Minibinder design against a Maritimibacter DUF309 protein

The target was a DUF309 domain-containing protein from Maritimibacter.

Target sequence: MTLPPHIPGQNARPPEGSIPTGVNEGKRLFAKGYFWEAHEAWEPVWMDLEEDSAERALVQGMIQIANARLKLVMGRAKAAARIAEIAERHLSDAGSLDGADWARREMESLMADVGKKGAV

Starting binder sequence: MLTKEEARKKGRELFSQIKAAIKNENPEGADKVLKELKKLYENSNDKYVEQIYGQVAEELEDYKS

The two are predicted to dock like this:
Amino acid sequence: MTLPPHIPGQNARPPEGSIPTGVNEGKRLFAKGYFWEAHEAWEPVWMDLEEDSAERALVQGMIQIANARLKLVMGRAKAAARIAEIAERHLSDAGSLDGADWARREMESLMADVGKKGAV
Amino acid sequence: MLTKEEARKKGRELFSQIKAAIKNENPEGADKVLKELKKLYENSNDKYVEQIYGQVAEELEDYKS
Repeated sequence: MTLPPHIPGQNARPPEGSIPTGVNEGKRLFAKGYFWEAHEAWEPVWMDLEEDSAERALVQGMIQIANARLKLVMGRAKAAARIAEIAERHLSDAGSLDGADWARREMESLMADVGKKGAV
Repeated sequence: MLTKEEARKKGRELFSQIKAAIKNENPEGADKVLKELKKLYENSNDKYVEQIYGQVAEELEDYKS
């Protein structure tokens, strides 16, 4: 990804079809601060998962973690906190899965950042 | 009368249309399609359709806020 991270309302979104899809692809984007793009990478994965599966709940939680991070970047701390609570509920529904450790670590980090900004 | 599979396929199509409308900064167009998706969710009583409706409705409200 050579373009800057997309921030809705501030710059142009990347070209259609330029975002690779997949669990690991979204994690790589997320690690680089490409939160909007991570959401886009995970959404097709989420759409293909069964409605009752723990994997779907996990990916949905990951999407919401990225959405909350995007709100923090946009300076919208209250929105970030609300979305973080939604993400935490989805991760609780996912239970103990392979890959859940990554999401739980990111969830803990997000909650710390949201609490810090909410306290300030 | 839509089968479960037909409702889910239609639901994914409507979800994609709402996502495209948001990406093109057309919240009014997204609202029109969301109403159609809401009717589909209510008529199908399908959990998958409910989930995709809930996700994109939240995303649209977030975009507007």

All structures and effects described here were computed, and none was confirmed by experiment.

The first candidate combined K23S, Q55E and E59D and was strongly disfavored by the calculation. The binder shifted, and S23 hydrogen bonded to target E16 in place of the lysine's contacts with R13, W36 and E40. Binder E55 lay near target E43, while D59 paired with target R13 but approached E40. Crowded negative charges may have hurt, though no swap could be blamed individually. The starting design remained the reference.

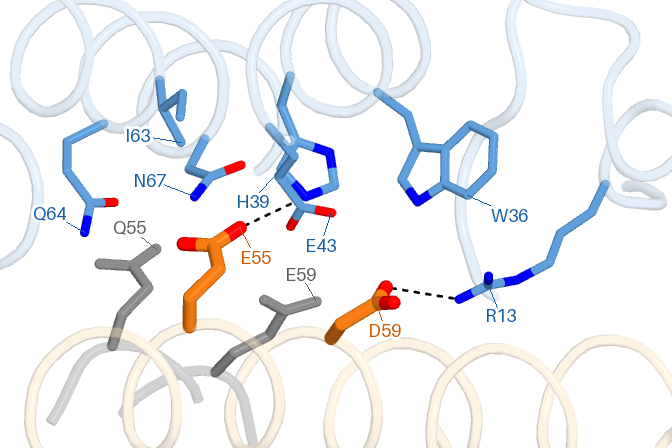
Q55E and E59D near target R13, H39, E43 and Q64, with old side chains gray, new ones orange and target residues blue. Each close-up shows one of several predicted models, with close polar atoms joined by dashes; the text goes by what most predictions agree on, which may be fewer bonds.

Q55L alone gave a predicted gain. This glutamine, in the binder's third helix, had rested against target W46 and hydrogen bonded to Q60 and Q64. Leucine gave up those bonds and packed against both W46 and Q60, suggesting that a nonpolar side chain better suited the spot beside the tryptophan ring. This candidate became the reference.

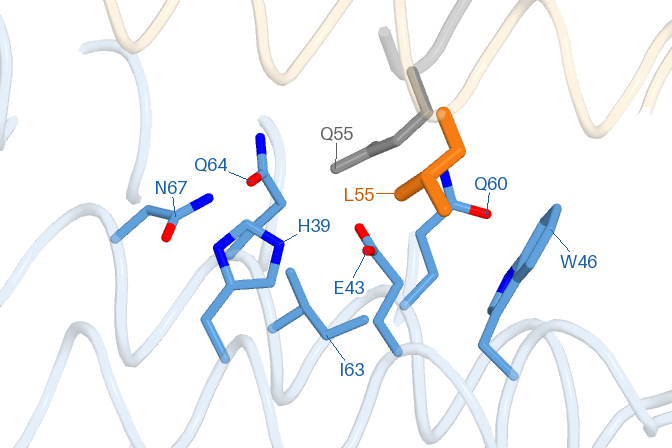
Q55L among target W46, Q60 and Q64.

E28A left the modelled interface essentially unchanged. Neither glutamate nor alanine at this position in the binder's second helix made a lasting contact with the target, and the swap was not kept.

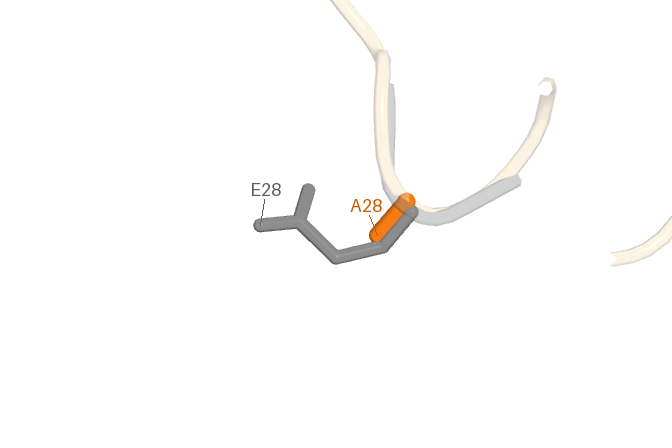
E28A, with no target residue close enough to be drawn.

With S65D, the predicted effect was strongly negative. The binder's last residue had formed backbone hydrogen bonds to target K71 and R76. Aspartate replaced them with a salt bridge to R76, but the binder moved, and its distant K23 came away from target W36. The new charge pair apparently did not make up for the rearrangement.

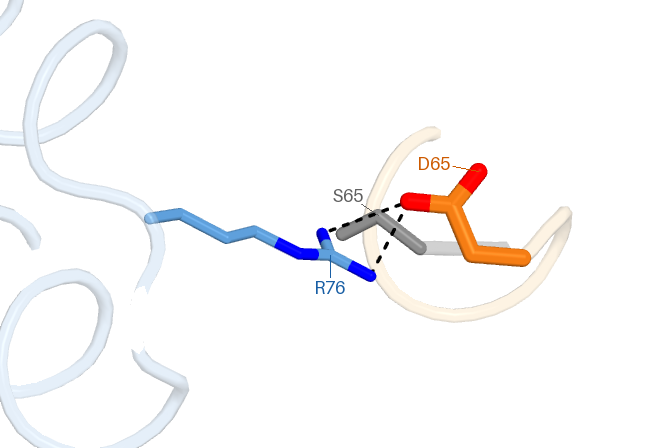
S65D beside target R76, with the old binder laid onto the new pose.

F15N, E59Y and S65E together made a much poorer predicted binder. In the binder's first helix, N15 stayed against target M47 but traded the ring's packing on E43 for a hydrogen bond. Y59 lay on target W36 instead of H39, and E65 paired with target R76. The pose changed and binder K23 lost target W36 and E40, with no way to separate the swaps' effects.

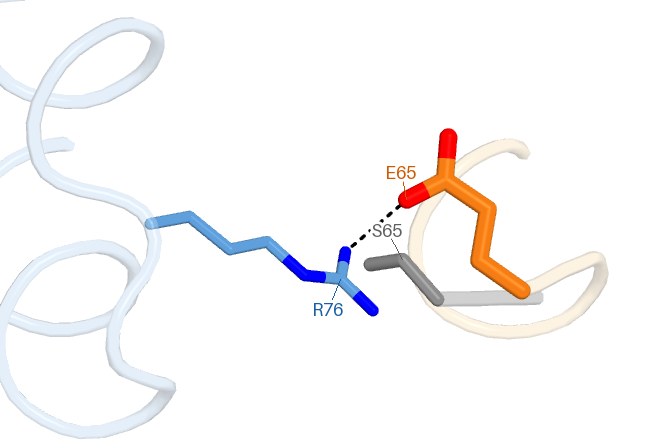
S65E next to target R76, with the old binder overlaid on the new pose.

The modelled interface deteriorated sharply with F15Y, N24D and K47R. Binder Y15 kept the packing on target E43 and M47 and added a hydrogen bond to E43. Position 24 lost its marginal contact with target R13. Binder R47 left target E51 and D52 for D93 as the pose moved, so even swaps that preserved ring and charge were no guarantee of the same fit.

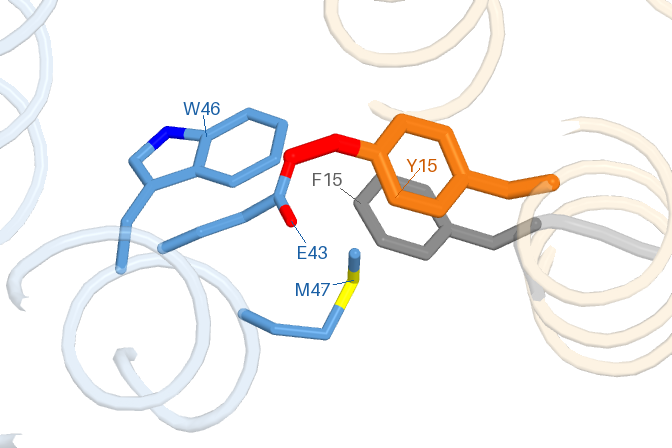
F15Y with target E43, W46 and M47.

Y48D brought a large predicted loss. The binder's tyrosine had lain against target E51 and R56 and hydrogen bonded to the backbone of M47. In a shifted pose, aspartate formed a salt bridge with R56 but also sat near the like charge of E51. Losing the ring's broad surface probably cost more than the salt bridge returned.

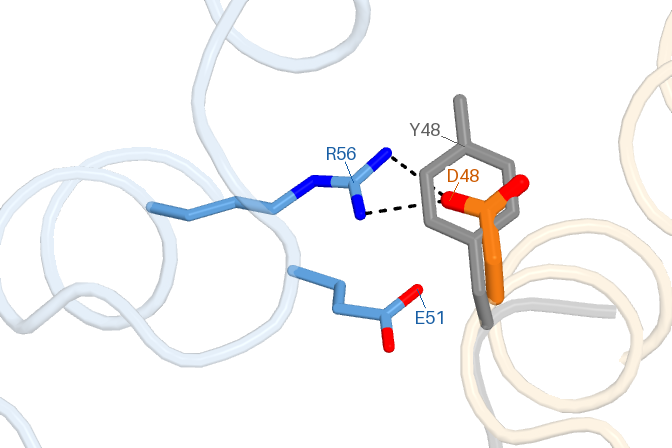
Y48D near target E51 and R56, with the old binder laid onto the new pose.

The calculation strongly disfavored S65G. The binder's backbone hydrogen bonds to target K71 and R76 disappeared, no stable contact replaced them, and the pose shifted. Glycine's flexibility may have left the end of the chain poorly anchored.

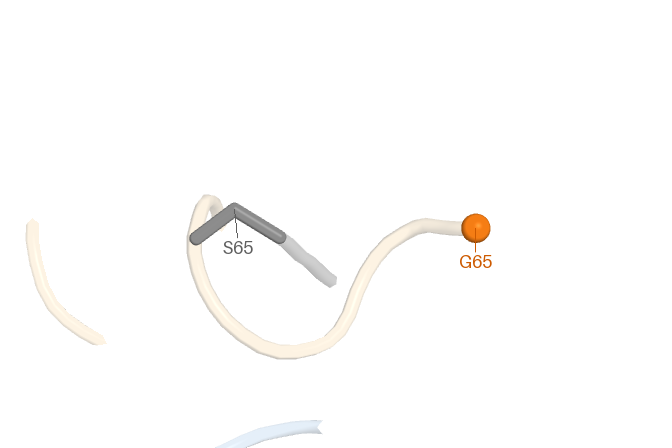
S65G with the old binder overlaid on the new pose and no target residue near enough to draw.

Combining Y48W, Q51E and E59D had a large negative predicted effect. Binder W48 packed on target M47, E51 and R56 but lacked the tyrosine's hydrogen bond. Binder Q51 had touched target W46, E51, D52 and R56, whereas its replacement only paired with R56. D59 left target H39 and sat near both E40 and E43. Lost hydrogen bonds and charge repulsion could each have contributed in the altered pose.

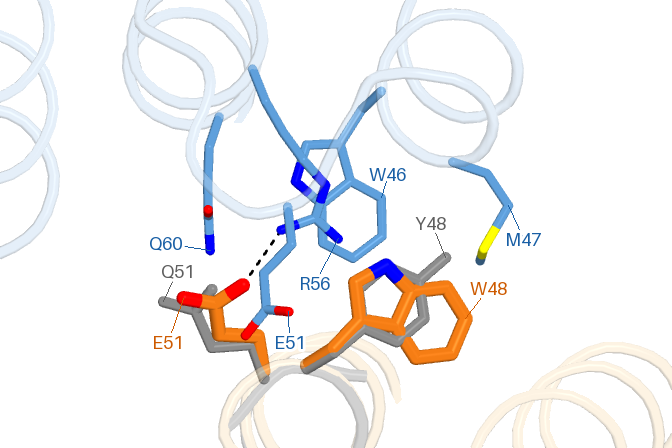
Q51E and Y48W among target W46, M47, E51 and R56, with the old binder laid onto the new pose.

E58D produced a much poorer predicted binder. The binder's glutamate had hydrogen bonded to target Q60, Q64 and H90 and packed against I86 and H90. Aspartate, one carbon shorter, paired with target R82 instead, and the binder moved. Since the charge was unchanged, reach seemed to be what mattered.

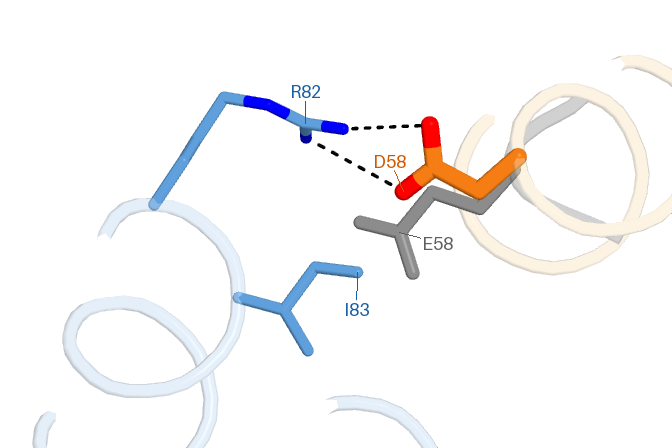
E58D beside target R82 and I83, with the old binder overlaid on the new pose.

F15L, K19M and K47V led to a severe predicted loss, and the binder could no longer be placed reliably. The swaps removed the ring that lay on target E43 and M47, along with the lysines that paired with target E40, E43 and D52. Stripping positive charge from opposite an acidic surface was a plausible cause, but was not tested separately.

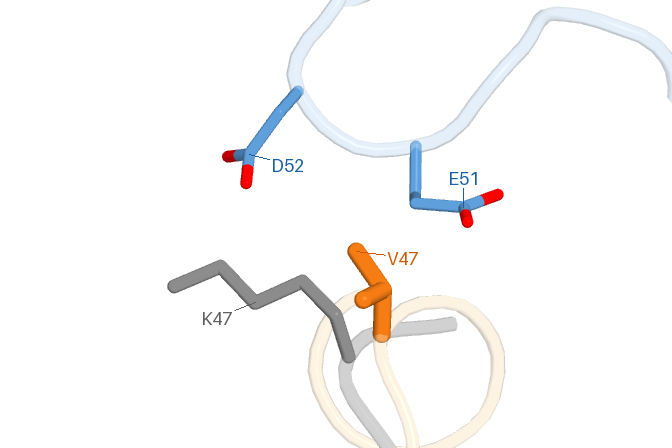
K47V near target E51 and D52, with the variant laid onto the earlier design's pose.

K23F was disfavored by the calculation. Binder F23 retained the backbone hydrogen bond and packing with target R13 and also touched E16, but lost W36 and the salt bridge to E40. Elsewhere, binder K47 lost its salt bridge to target D52. The ring's new contact apparently did not offset these changes.

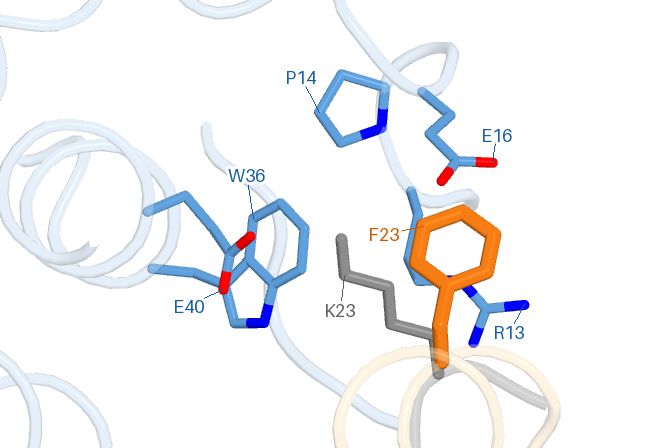
K23F among target R13, E16, W36 and E40.

After R8I, the modelled interface deteriorated greatly. This arginine in the binder's first helix had formed a salt bridge with target E51, which isoleucine only grazed. The pose shifted, suggesting that the bridge had helped hold this end of the interface in place.

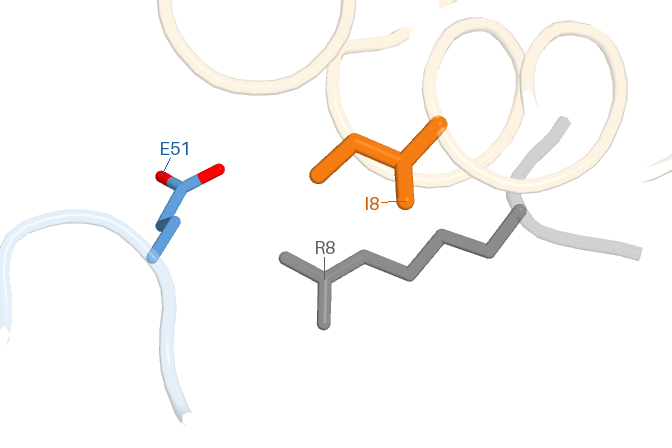
R8I opposite target E51.

K23D, D62N and S65D together were favored by the calculation. Binder D23 kept the backbone hydrogen bond and packing with target R13 while giving up W36 and E40. N62 retained target Q64, K71 and I83 and exchanged a hydrogen bond to N67 for one to R82. D65 now lay against target A79 and R82, forming a salt bridge with R82. Because S65D alone had been a predicted loss, its effect seemed to depend on the accompanying swaps, perhaps on removal of the nearby charge at 62. No single swap could be credited, and all three joined Q55L in the new reference.

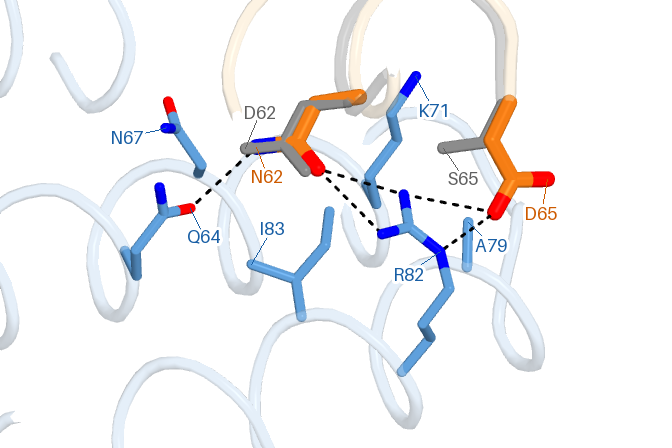
D62N and S65D with target Q64, N67, K71, A79, R82 and I83.

The predicted effect of E59R was strongly negative. Binder E59 had sat near the like charge of target E43, so reversing it might have been expected to help, yet no reliable pose emerged. The contacts did not explain this result.

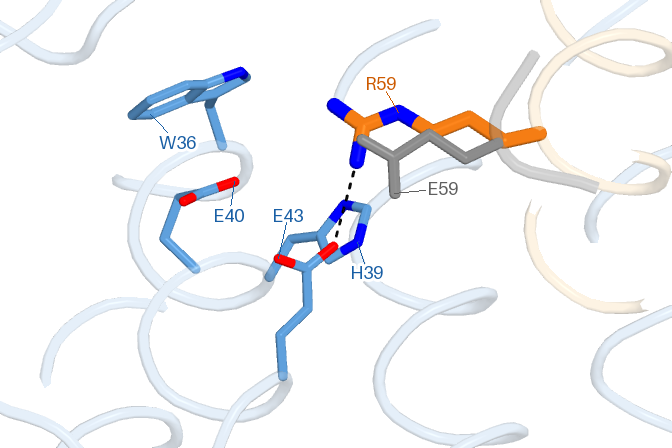
E59R near target W36, H39, E40 and E43.

R8K caused a large predicted loss. Despite keeping the positive charge, the binder's lysine lost the salt bridge to target E51 and found no lasting partner. Taken with R8I, this suggested that the position needed arginine's longer reach and forked hydrogen bonding group.

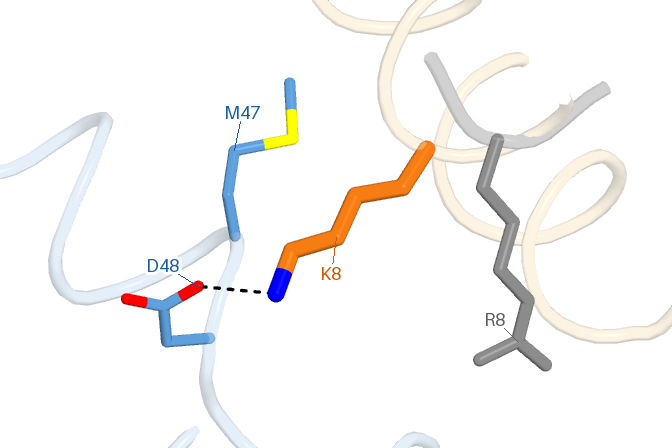
R8K near target M47 and D48, with the old binder laid onto the new pose.

The best design carried K23D, Q55L, D62N and S65D. It was a far better predicted binder than the start, and its interface was modelled with confidence.

Final binder sequence: MLTKEEARKKGRELFSQIKAAIDNENPEGADKVLKELKKLYENSNDKYVEQIYGLVAEELENYKD

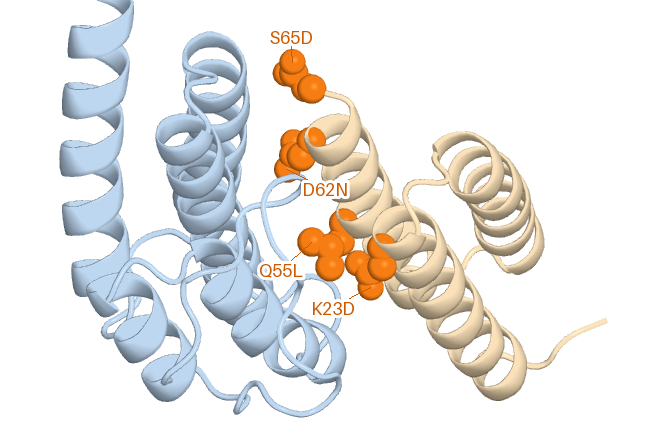
The final complex, with the target pale blue, the binder pale orange and side chains that differ from the start as orange spheres.

Overall, the predictions favored a nonpolar center, with binder L55 and I52 against target W46 and binder F15 and I52 against M47. Around it they favored arginine at binder position 8 for target E51, tyrosine at 48 for M47, E51 and R56, and glutamate at 58 to reach Q60, Q64 and H90. Binder K19 faced target E40 and E43, and K47 and Q51 met the loop at target E51 and D52, though these three, like F15, were changed only in combinations. Binder N62 and D65 near target R82 were favored as a set with D23 at target R13.

The predictions argued against shortening binder R8 or E58, replacing Y48 with aspartate, and placing phenylalanine at 23, arginine at 59, or glycine at 65, as well as against S65D on its own. A new salt bridge was often accompanied by a predicted loss when it displaced existing contacts and the binder moved.